Mutations in a nanobody designed against the UPF0102 protein F2652_04175

The target is F2652_04175 from Actinomycetes, possibly a single domain of it, with the sequence: MNQETGKRGEVLAAAFLERAGLEILDRNWRCAAGEIDLLVRDGATIAAIEVKTRTTGRTGHPLEAITPRKLHRLHLLLRMWVYEKELRGYDRLRVDGLAITLLPKVFIDYRKGI

The binder is a nanobody that starts from the sequence: QVQLVESGGGLVQAGGSLRLSCAASGLISSLIFIGWFRQAPGKEREFVAAIYTGGTTDYADSVKGRFTISRDNSKNTQYLQMNSLKPEDTAVYYCAALAPRRSGGYRTEQYWGQGTQVTVSS

Backbone model:
């Protein structure tokens, strides 16, 4: 995935999540252990969003690229982010996937709690 | 559930300008973006420009600085101002919009207009 495709995917992801009523808390957060694409508030839930963008619909769903090891790491990273920000006022943590296909037409598939 | 009607295409000499319009109707309160794609003969449809609900705009590298997208919410119409046109801009231009299939839904559907021809002569 080239940089232009990734940037377009992130703009689409942010617009979709905001239209869906979620509050974006942070973007492209990085630490020594890895990175989180988006952090959002969904009511009393704080979620880390893994965004997967590709140019065309090929074999398999884009979210199939999220391995069990990656998912486990995303949960760890989310706890680290919450700790770093000293975030309060939430009941649960969640990891979500947001699949974006750009061509031949834009298709978004958002899955809460992957 | 979203209908899109383009207008403003035509023939123009290189260096000239055109303004495309796209009027949107139907279930338009949930639009994530509205924008333009284009398709030249023998080529695949490609992204040109979009304006998102929050007002953020995005452009293909090939048109940055020459094309400007804007929106008139009172008329549910968006515009693509195309300046400094080149023969390479010759294509059918399609208005496109992205919206959830239903309010609060997790999947989206992209809608297309019928297309309007833009021809740039040298």
């Amino acid at each position: 995935m080239n940089q232009e495709t990734g940037k377009r995917g992130e703009v689409l992801a942010a617009a979709f999540l905001e239209r869906a009523g979620l509050e974006i808390l942070d973007r492209n957060w990085r630490c020594a252990a890895g990175e989180i694409d988006l952090l959002v508030r969904d009511g009393a839930t704080i979620a880390a969003i893994e965004v997967k963008t590709r140019t065309t619909g090929r074999t398999g769903h884009p979210l199939e690229a999220i391995t069990p090891r990656k998912l486990h790491r995303l949960h760890l990273l989310l706890r680290m982010w919450v700790y770093e920000k000293e975030l309060r006022g939430y009941d649960r943590l969640r990891v979500d996937g947001l699949a974006i296909t750009l061509l031949p037409k834009v298709f978004i598939d958002y899955r809460k709690g992957i | 559930q979203v209908q899109l009607v383009e207008s403003g295409g035509g023939l123009v000499q290189a260096g000239g300008s055109l303004r495309l319009s796209c009027a949107a109707s139907g279930l338009i309160s949930s639009l994530i973006f509205i924008g333009w794609f284009r398709q030249a003969p023998g080529k695949e449809r490609e992204f040109v420009a979009a304006i998102y609900t929050g007002g953020t705009t995005d452009y293909a590298d090939s048109v940055k600085g020459r094309f400007t997208i804007s929106r008139d919410n009172s008329k549910n119409t968006q515009y693509l101002q195309m300046n400094s046109l080149k023969p390479e801009d010759t294509a059918v231009y399609y208005c496109a919009a992205l919206a959830p299939r239903r309010s609060g839904g997790y999947r989206t559907e992209q809608y297309w207009g019928q297309g309007t021809q833009v021809t740039v002569s040298s």

The site comprises a helical face, from Glu4 to Ala20 of the target, and a loop and strand running from Leu103 to Lys112. The nanobody's CDR1 and CDR2 loops face mainly the helix, while CDR3 lies along the strand. All structures and binding outcomes here are computed predictions, not experimental measurements.

Each chain is numbered sequentially, without an antibody numbering scheme. Residues are the binder's unless assigned to the target. Each trial mutates the best design so far, called the template, and is compared with it.

Trial 1 makes T108S in CDR3. Thr108 touches target Phe16 and Ile108 and hydrogen-bonds to the latter's backbone. The interface after T108S is predicted to be far less stable, and no reliable pose emerges. Serine keeps the hydroxyl but lacks the methyl group, so lost packing may be responsible in this template.

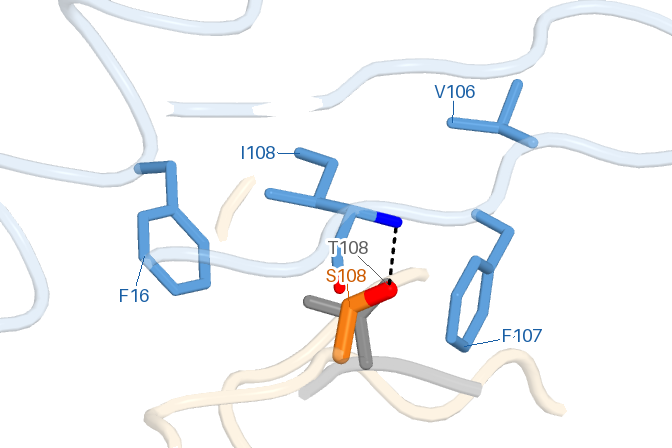
T108S near target Phe16 and Ile108, with the old side chain gray, the new one orange and target residues blue. Each close-up shows one of several predicted models, with close polar atoms joined by dashes; the description keeps to bonds found in a majority of the models.

Trial 2 makes Y106F/Q110F in CDR3. Tyr106 pairs backbones with target Tyr110 and rests against it and target Lys112; Gln110 touches target Lys105 and Val106, hydrogen-bonding to the valine's backbone. Here the pair sharply lowers predicted binding, leaving the pose uncertain. Both mutations remove polar groups, and their effects cannot be separated.

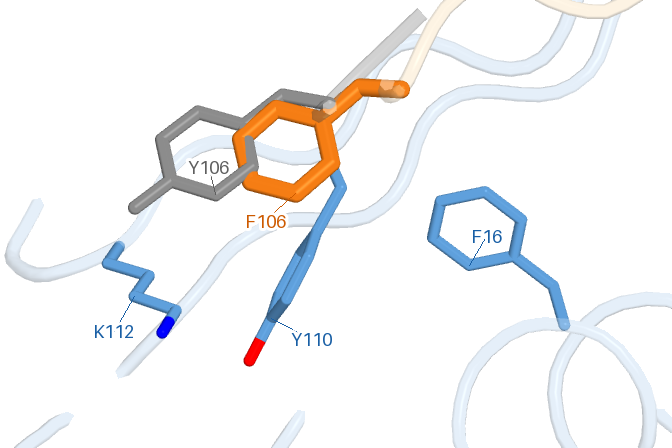
Y106F near target Phe16, Tyr110 and Lys112.

Trial 3 makes F33L/L98F. Phe33 in CDR1 contacts target Leu12 and Val106, and Leu98 in CDR3 contacts target Val106 and Ile108. The expected outcome for binding is a steep decline, with no dependable placement. Both positions stay hydrophobic, which suggests that shape matters in this patch.

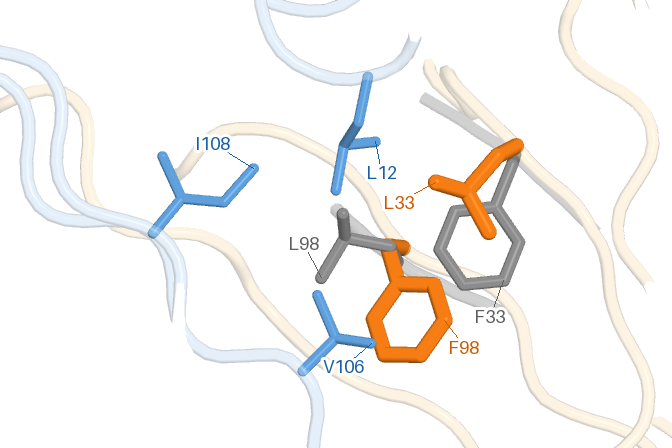
L98F and F33L near target Leu12, Val106 and Ile108.

Trial 4 makes Y52W in CDR2, where Tyr52 lies against target Val11, Leu12 and Ala15. Per the model, Y52W probably impairs recognition severely, and the binder cannot be placed with confidence. The larger indole ring may not fit against this part of the helix.

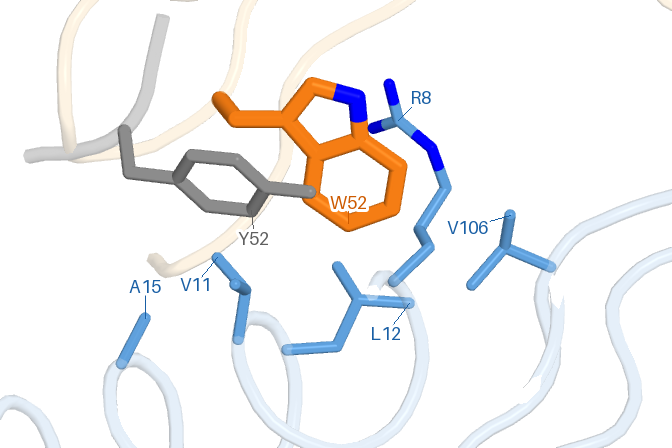
Y52W near target Val11, Leu12 and Ala15.

Trial 5 makes G105F/Y106D in CDR3. Gly105 has no consistent target contact, while Tyr106 lies against target Tyr110 and Lys112. Judged against the template, the variant's predicted hold is much looser, and its pose is unresolved. Losing glycine's flexibility could distort the loop, or aspartate could be a poor partner for the target's aromatic ring.

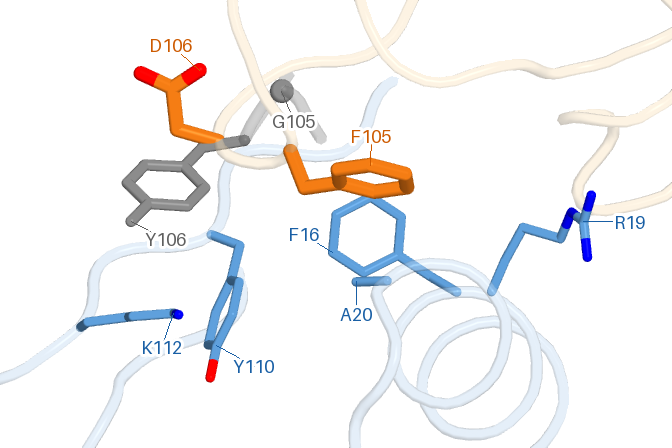
Y106D and G105F near target Phe16, Tyr110 and Lys112.

Trial 6 makes S30N/Q110M. Ser30 in CDR1 only grazes target Arg19, whereas Gln110 bonds to the backbone of target Val106. The pair is predicted to be affinity-reducing and yields no trustworthy pose. Methionine cannot reproduce the amide's hydrogen bond, a plausible but untested cause.

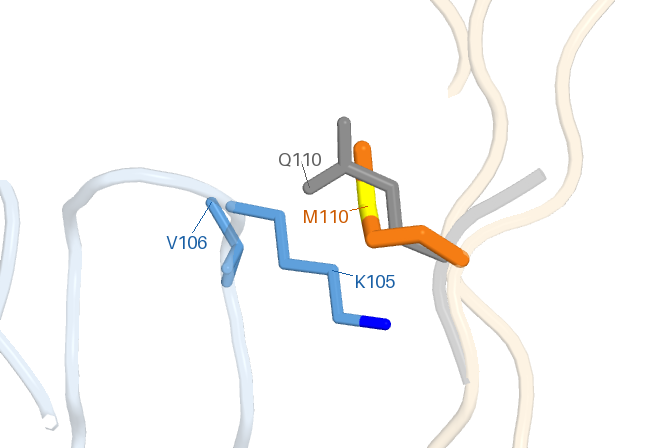
Q110M near target Lys105 and Val106.

Trial 7 makes T108H/Q110V, replacing residues that hydrogen-bond to the target backbone at Ile108 and Val106, respectively. The modelled interface is far less stable, without a credible pose. Histidine may crowd the strand, and valine has no polar group to offer it.

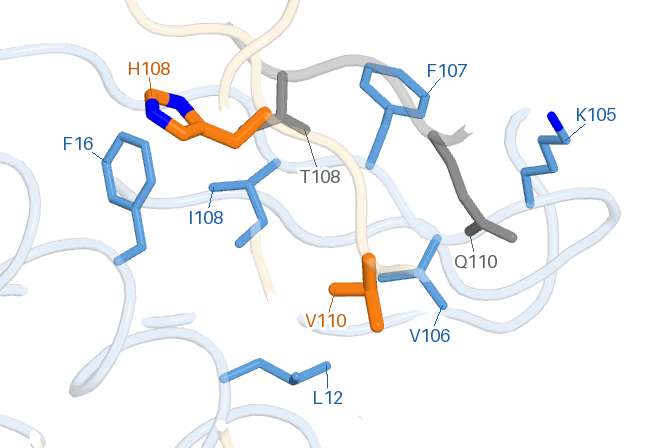
T108H and Q110V near target Phe16, Lys105, Val106 and Ile108.

Trial 8 makes D58L/P100L/T108S. Asp58 in CDR2 scarcely reaches target Arg8, Pro100 in CDR3 makes no lasting contact, and Thr108 meets target Phe16 and Ile108. Here the combination greatly raises predicted binding and becomes the template.

Leu58 now lies against target Lys7, Arg8 and Val11, and Leu100 against target Phe16, Arg19 and Ala20. Ser108 retains the strand hydrogen bonds, while the Leu31 backbone and Thr53 gain bonds to target Arg19. Since T108S alone was unfavorable, the leucines probably supply the gain by covering nonpolar helix surface, including the stems of long basic side chains.

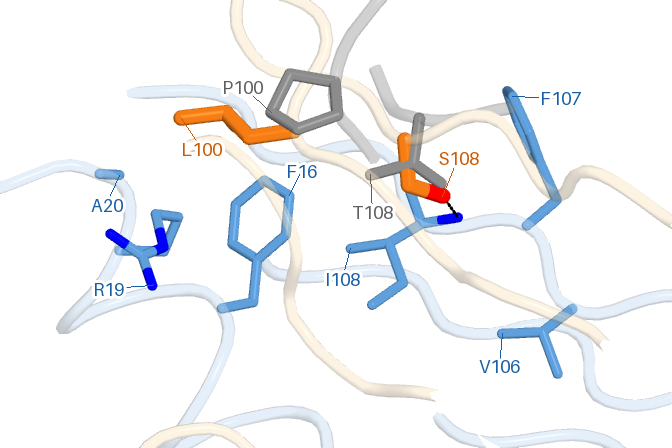
T108S and P100L near target Phe16, Arg19, Ala20 and Ile108.

Trial 9 makes Y52I/L98T/Y106H. Tyr52 covers target Val11, Leu12 and Ala15, and Leu98 meets target Val106 and Ile108. Tyr106 now touches target Phe16 and Ala20 as well as Tyr110 and Lys112. The predicted outcome for binding is a decline. Ile52 loses target Ala15, Thr98 loses target Ile108, and His106 keeps only its backbone pairing, so thinner packing is the likely cause.

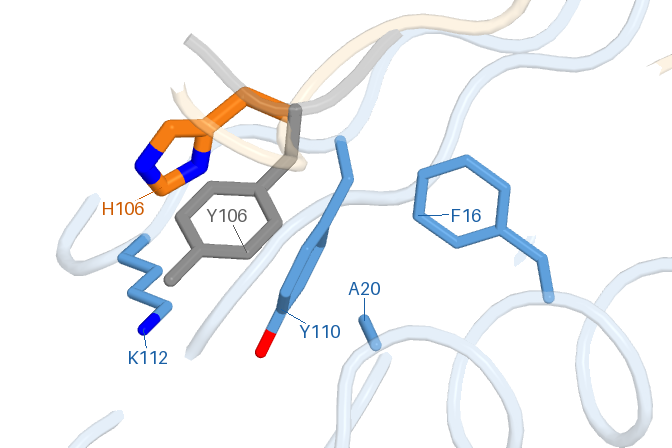
Y106H near target Phe16, Ala20, Tyr110 and Lys112.

Trial 10 makes S30N/Y106I. Ser30 brushes target Arg19, and Tyr106 spans target Phe16, Ala20, Tyr110 and Lys112. Per the model, the pair probably enhances recognition, and it is carried forward. Asn30 remains peripheral, while Ile106 keeps the backbone pairing and all the packing except that with target Ala20. Arg102 now bonds to that alanine's backbone. The smaller isoleucine may make room for this, although neither mutation is tested alone.

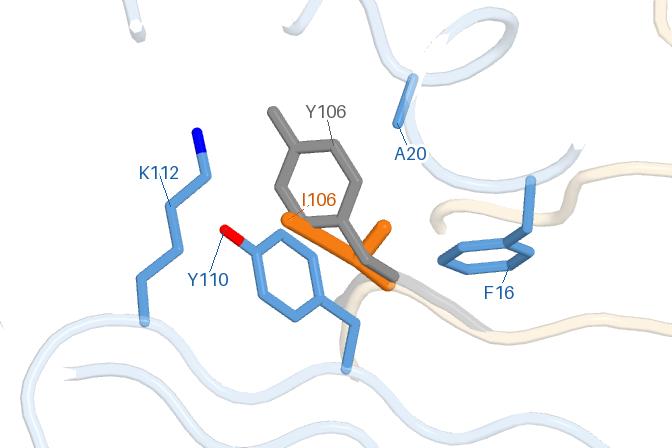
Y106I near target Phe16, Ala20, Tyr110 and Lys112.

Trial 11 makes the reversion L100P, removing the leucine that covers target Phe16, Arg19 and Ala20. Compared with the template, the variant's predicted hold is looser. Pro100 makes no persistent contact, Thr53 and Arg102 lose their hydrogen bonds to the helix, and Ile106 leaves target Phe16. This single change shows that Leu100 contributes, apparently both by packing and by positioning other contacts.

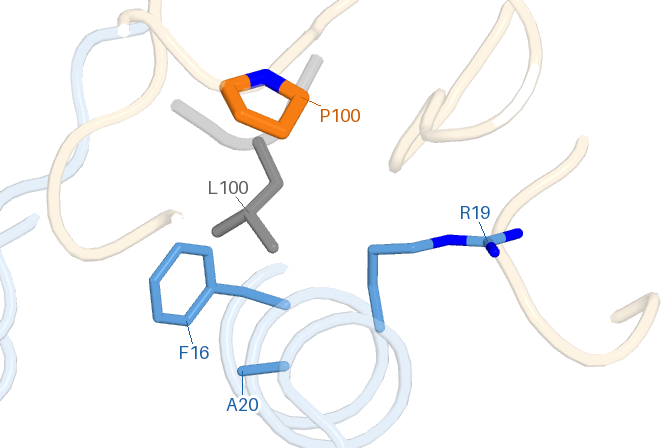
L100P near target Phe16, Arg19 and Ala20.

Trial 12 makes I106Y/R107K/S108V. Ile106 and Ser108 pair with target Tyr110 and Ile108, while Arg107 lies on target Phe107 and forms a salt bridge with target Asp109. The set is predicted to be roughly affinity-neutral, and the template stays. Tyr106 and Val108 both touch target Phe16 but lose the strand hydrogen bonds, and Lys107 disengages. Nonpolar packing may compensate, but the contacts do not readily explain this tolerance.

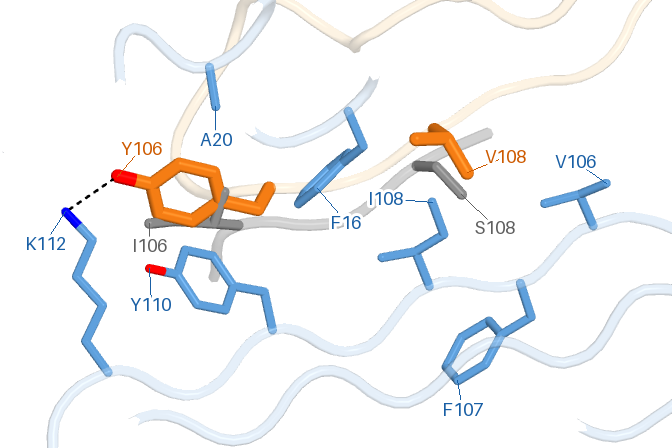
I106Y and S108V near target Phe16, Ala20, Ile108 and Lys112.

Trial 13 makes L58R/R107L. Leu58 rests on target Lys7, Arg8 and Val11, and Arg107 engages target Phe107 and Asp109. The resulting interface is expected to be far less stable, and no convincing pose is found. Arg58 would bring positive charge to an already basic patch. Because the salt bridge was lost at no net cost in trial 12, this repulsion is the likelier cause.

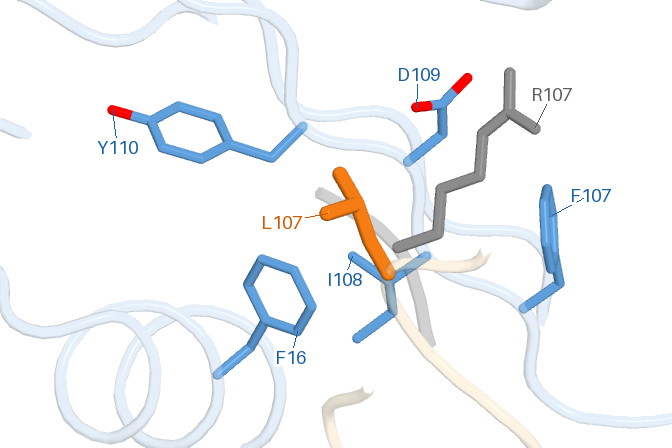
R107L, overlaid on the template's pose, near target Phe107 and Asp109.

Trial 14 makes F33I/T53N/R107Y. Phe33 bridges target Leu12 and Val106, Thr53 hydrogen-bonds to target Arg19, and Arg107 pairs with target Asp109. Here the mutations lower computed binding. Ile33 no longer reaches target Val106, Asn53 touches target Arg19 without bonding, and Tyr107 keeps only target Phe107. Any of these losses could contribute.

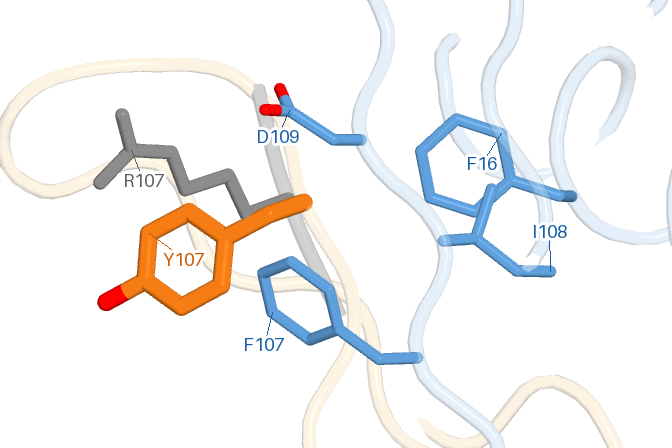
R107Y near target Phe107 and Asp109.

Trial 15 makes N30F/I106L/Q110R. Asn30 skims target Arg19, Ile106 contacts target Phe16, Tyr110 and Lys112, and Gln110 bonds to the backbone of target Val106. The modelled outcome for binding is a large decline. Phe30 stays marginal, Leu106 loses target Phe16, and Arg102 releases target Ala20. Arg110 trades the hydrogen bond for a position beside target Lys105, where like charges probably repel.

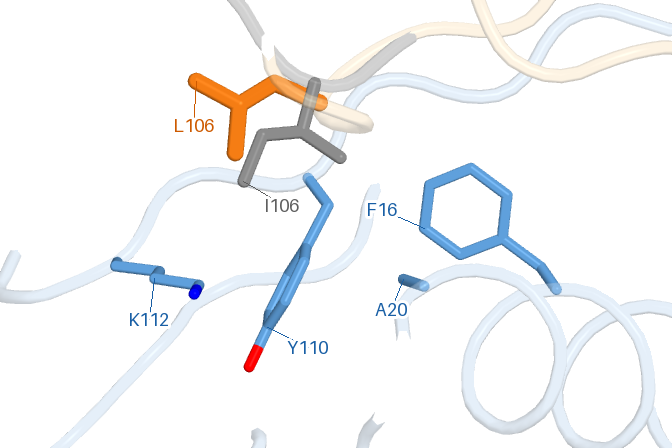
I106L near target Phe16, Ala20, Tyr110 and Lys112.

Trial 16 makes L31V in CDR1, where the Leu31 backbone hydrogen-bonds to target Arg19. Per the model, L31V probably impairs recognition. The bond disappears, and Thr53 stops packing against the same arginine. Valine branches close to the backbone and may shift the loop out of bonding position.

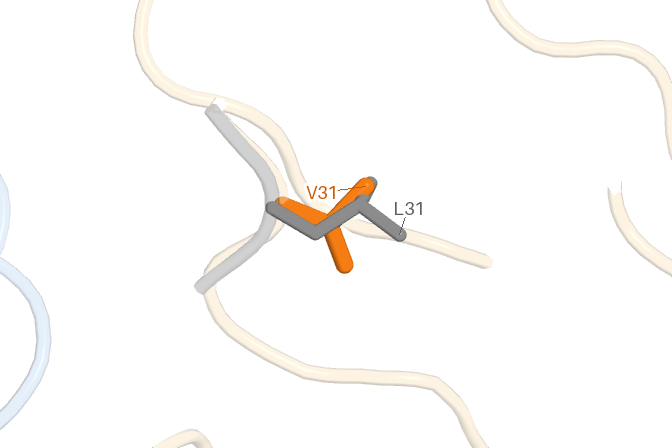
L31V, with no target residue near enough to be drawn.

Trial 17 makes A99L in CDR3, where Ala99 has no regular contact with the target. Relative to the template, the variant's predicted hold is firmer, and it becomes the new template. Leu99 does not engage the target either. Thr56 regains a contact with target Val11, while Thr53 and Gln110 lose some packing. These shifts do not explain the gain, though leucine might steady the loop from within.

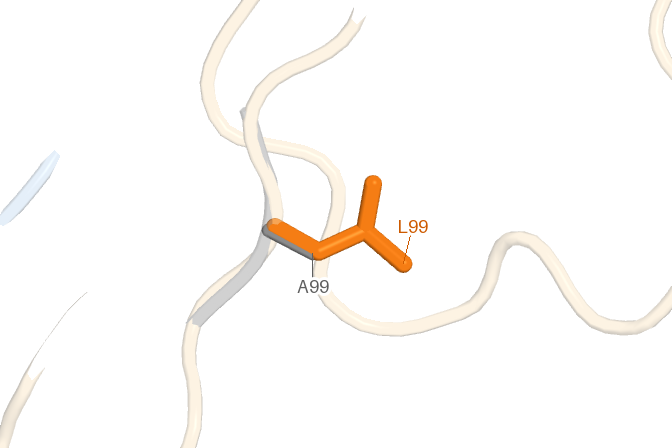
A99L, with no target residue close enough to be shown.

Trial 18 makes T53V/T56V/S108T. In CDR2, Thr53 bonds to target Arg19 and Thr56 touches target Val11, while Ser108 bonds to the backbone of target Ile108. The set is predicted to be affinity-reducing. Val53 packs against target Ala15 and Arg19 without the hydrogen bond, and Val56 keeps its contact. Thr108 reaches target Phe16, but both it and Ile106 lose their strand pairing. The added packing apparently fails to offset these losses.

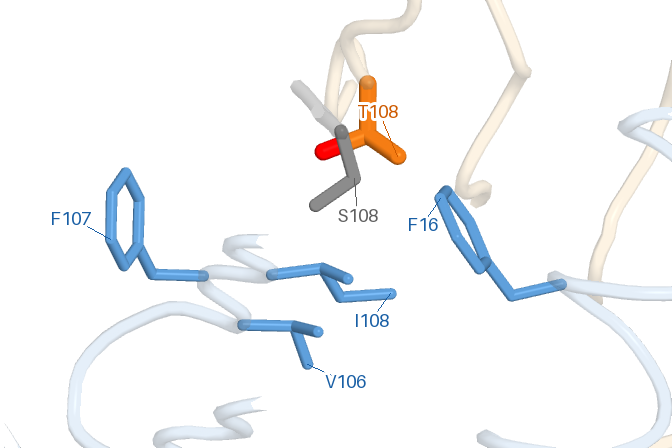
S108T near target Phe16 and Ile108.

The best design is that of trial 17, which carries S30N/D58L/A99L/P100L/Y106I/T108S. It has a confidently modelled interface and is predicted to bind far better than the starting design.

Its sequence is: QVQLVESGGGLVQAGGSLRLSCAASGLISNLIFIGWFRQAPGKEREFVAAIYTGGTTLYADSVKGRFTISRDNSKNTQYLQMNSLKPEDTAVYYCAALLLRRSGGIRSEQYWGQGTQVTVSS

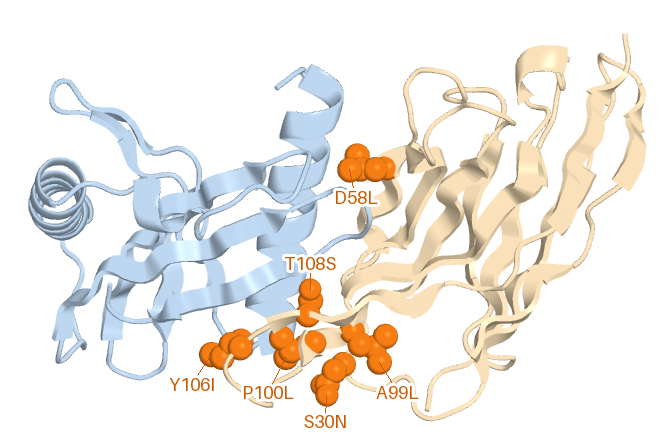
The final complex, with the target pale blue, the binder pale orange and side chains that differ from the start as orange spheres.

The predictions favor a binder that covers the target's helix with well-fitted hydrophobic side chains. Leu100 over target Phe16, Arg19 and Ala20 has the most direct support, and Leu58 suits the patch around target Val11. Ile32, Phe33, Tyr52 and Leu98 complete the nonpolar surface, with leucine also preferred at positions 31 and 99, probably for loop shape. The Leu31 backbone, Thr53 and Arg102 add hydrogen bonds at the helix end.

Along the target's strand, the predictions favor backbone pairing through a hydrophobic Ile106 and a small Ser108, the latter only in the company of the new leucines. Gln110 is worth keeping, since every variant replacing it fared worse, though always alongside other mutations. The Arg107 salt bridge appears more negotiable. Changes to avoid are tryptophan at 52, proline at 100, valine at 31 and, less certainly, positive charge at 58 or 110, where the target is already basic.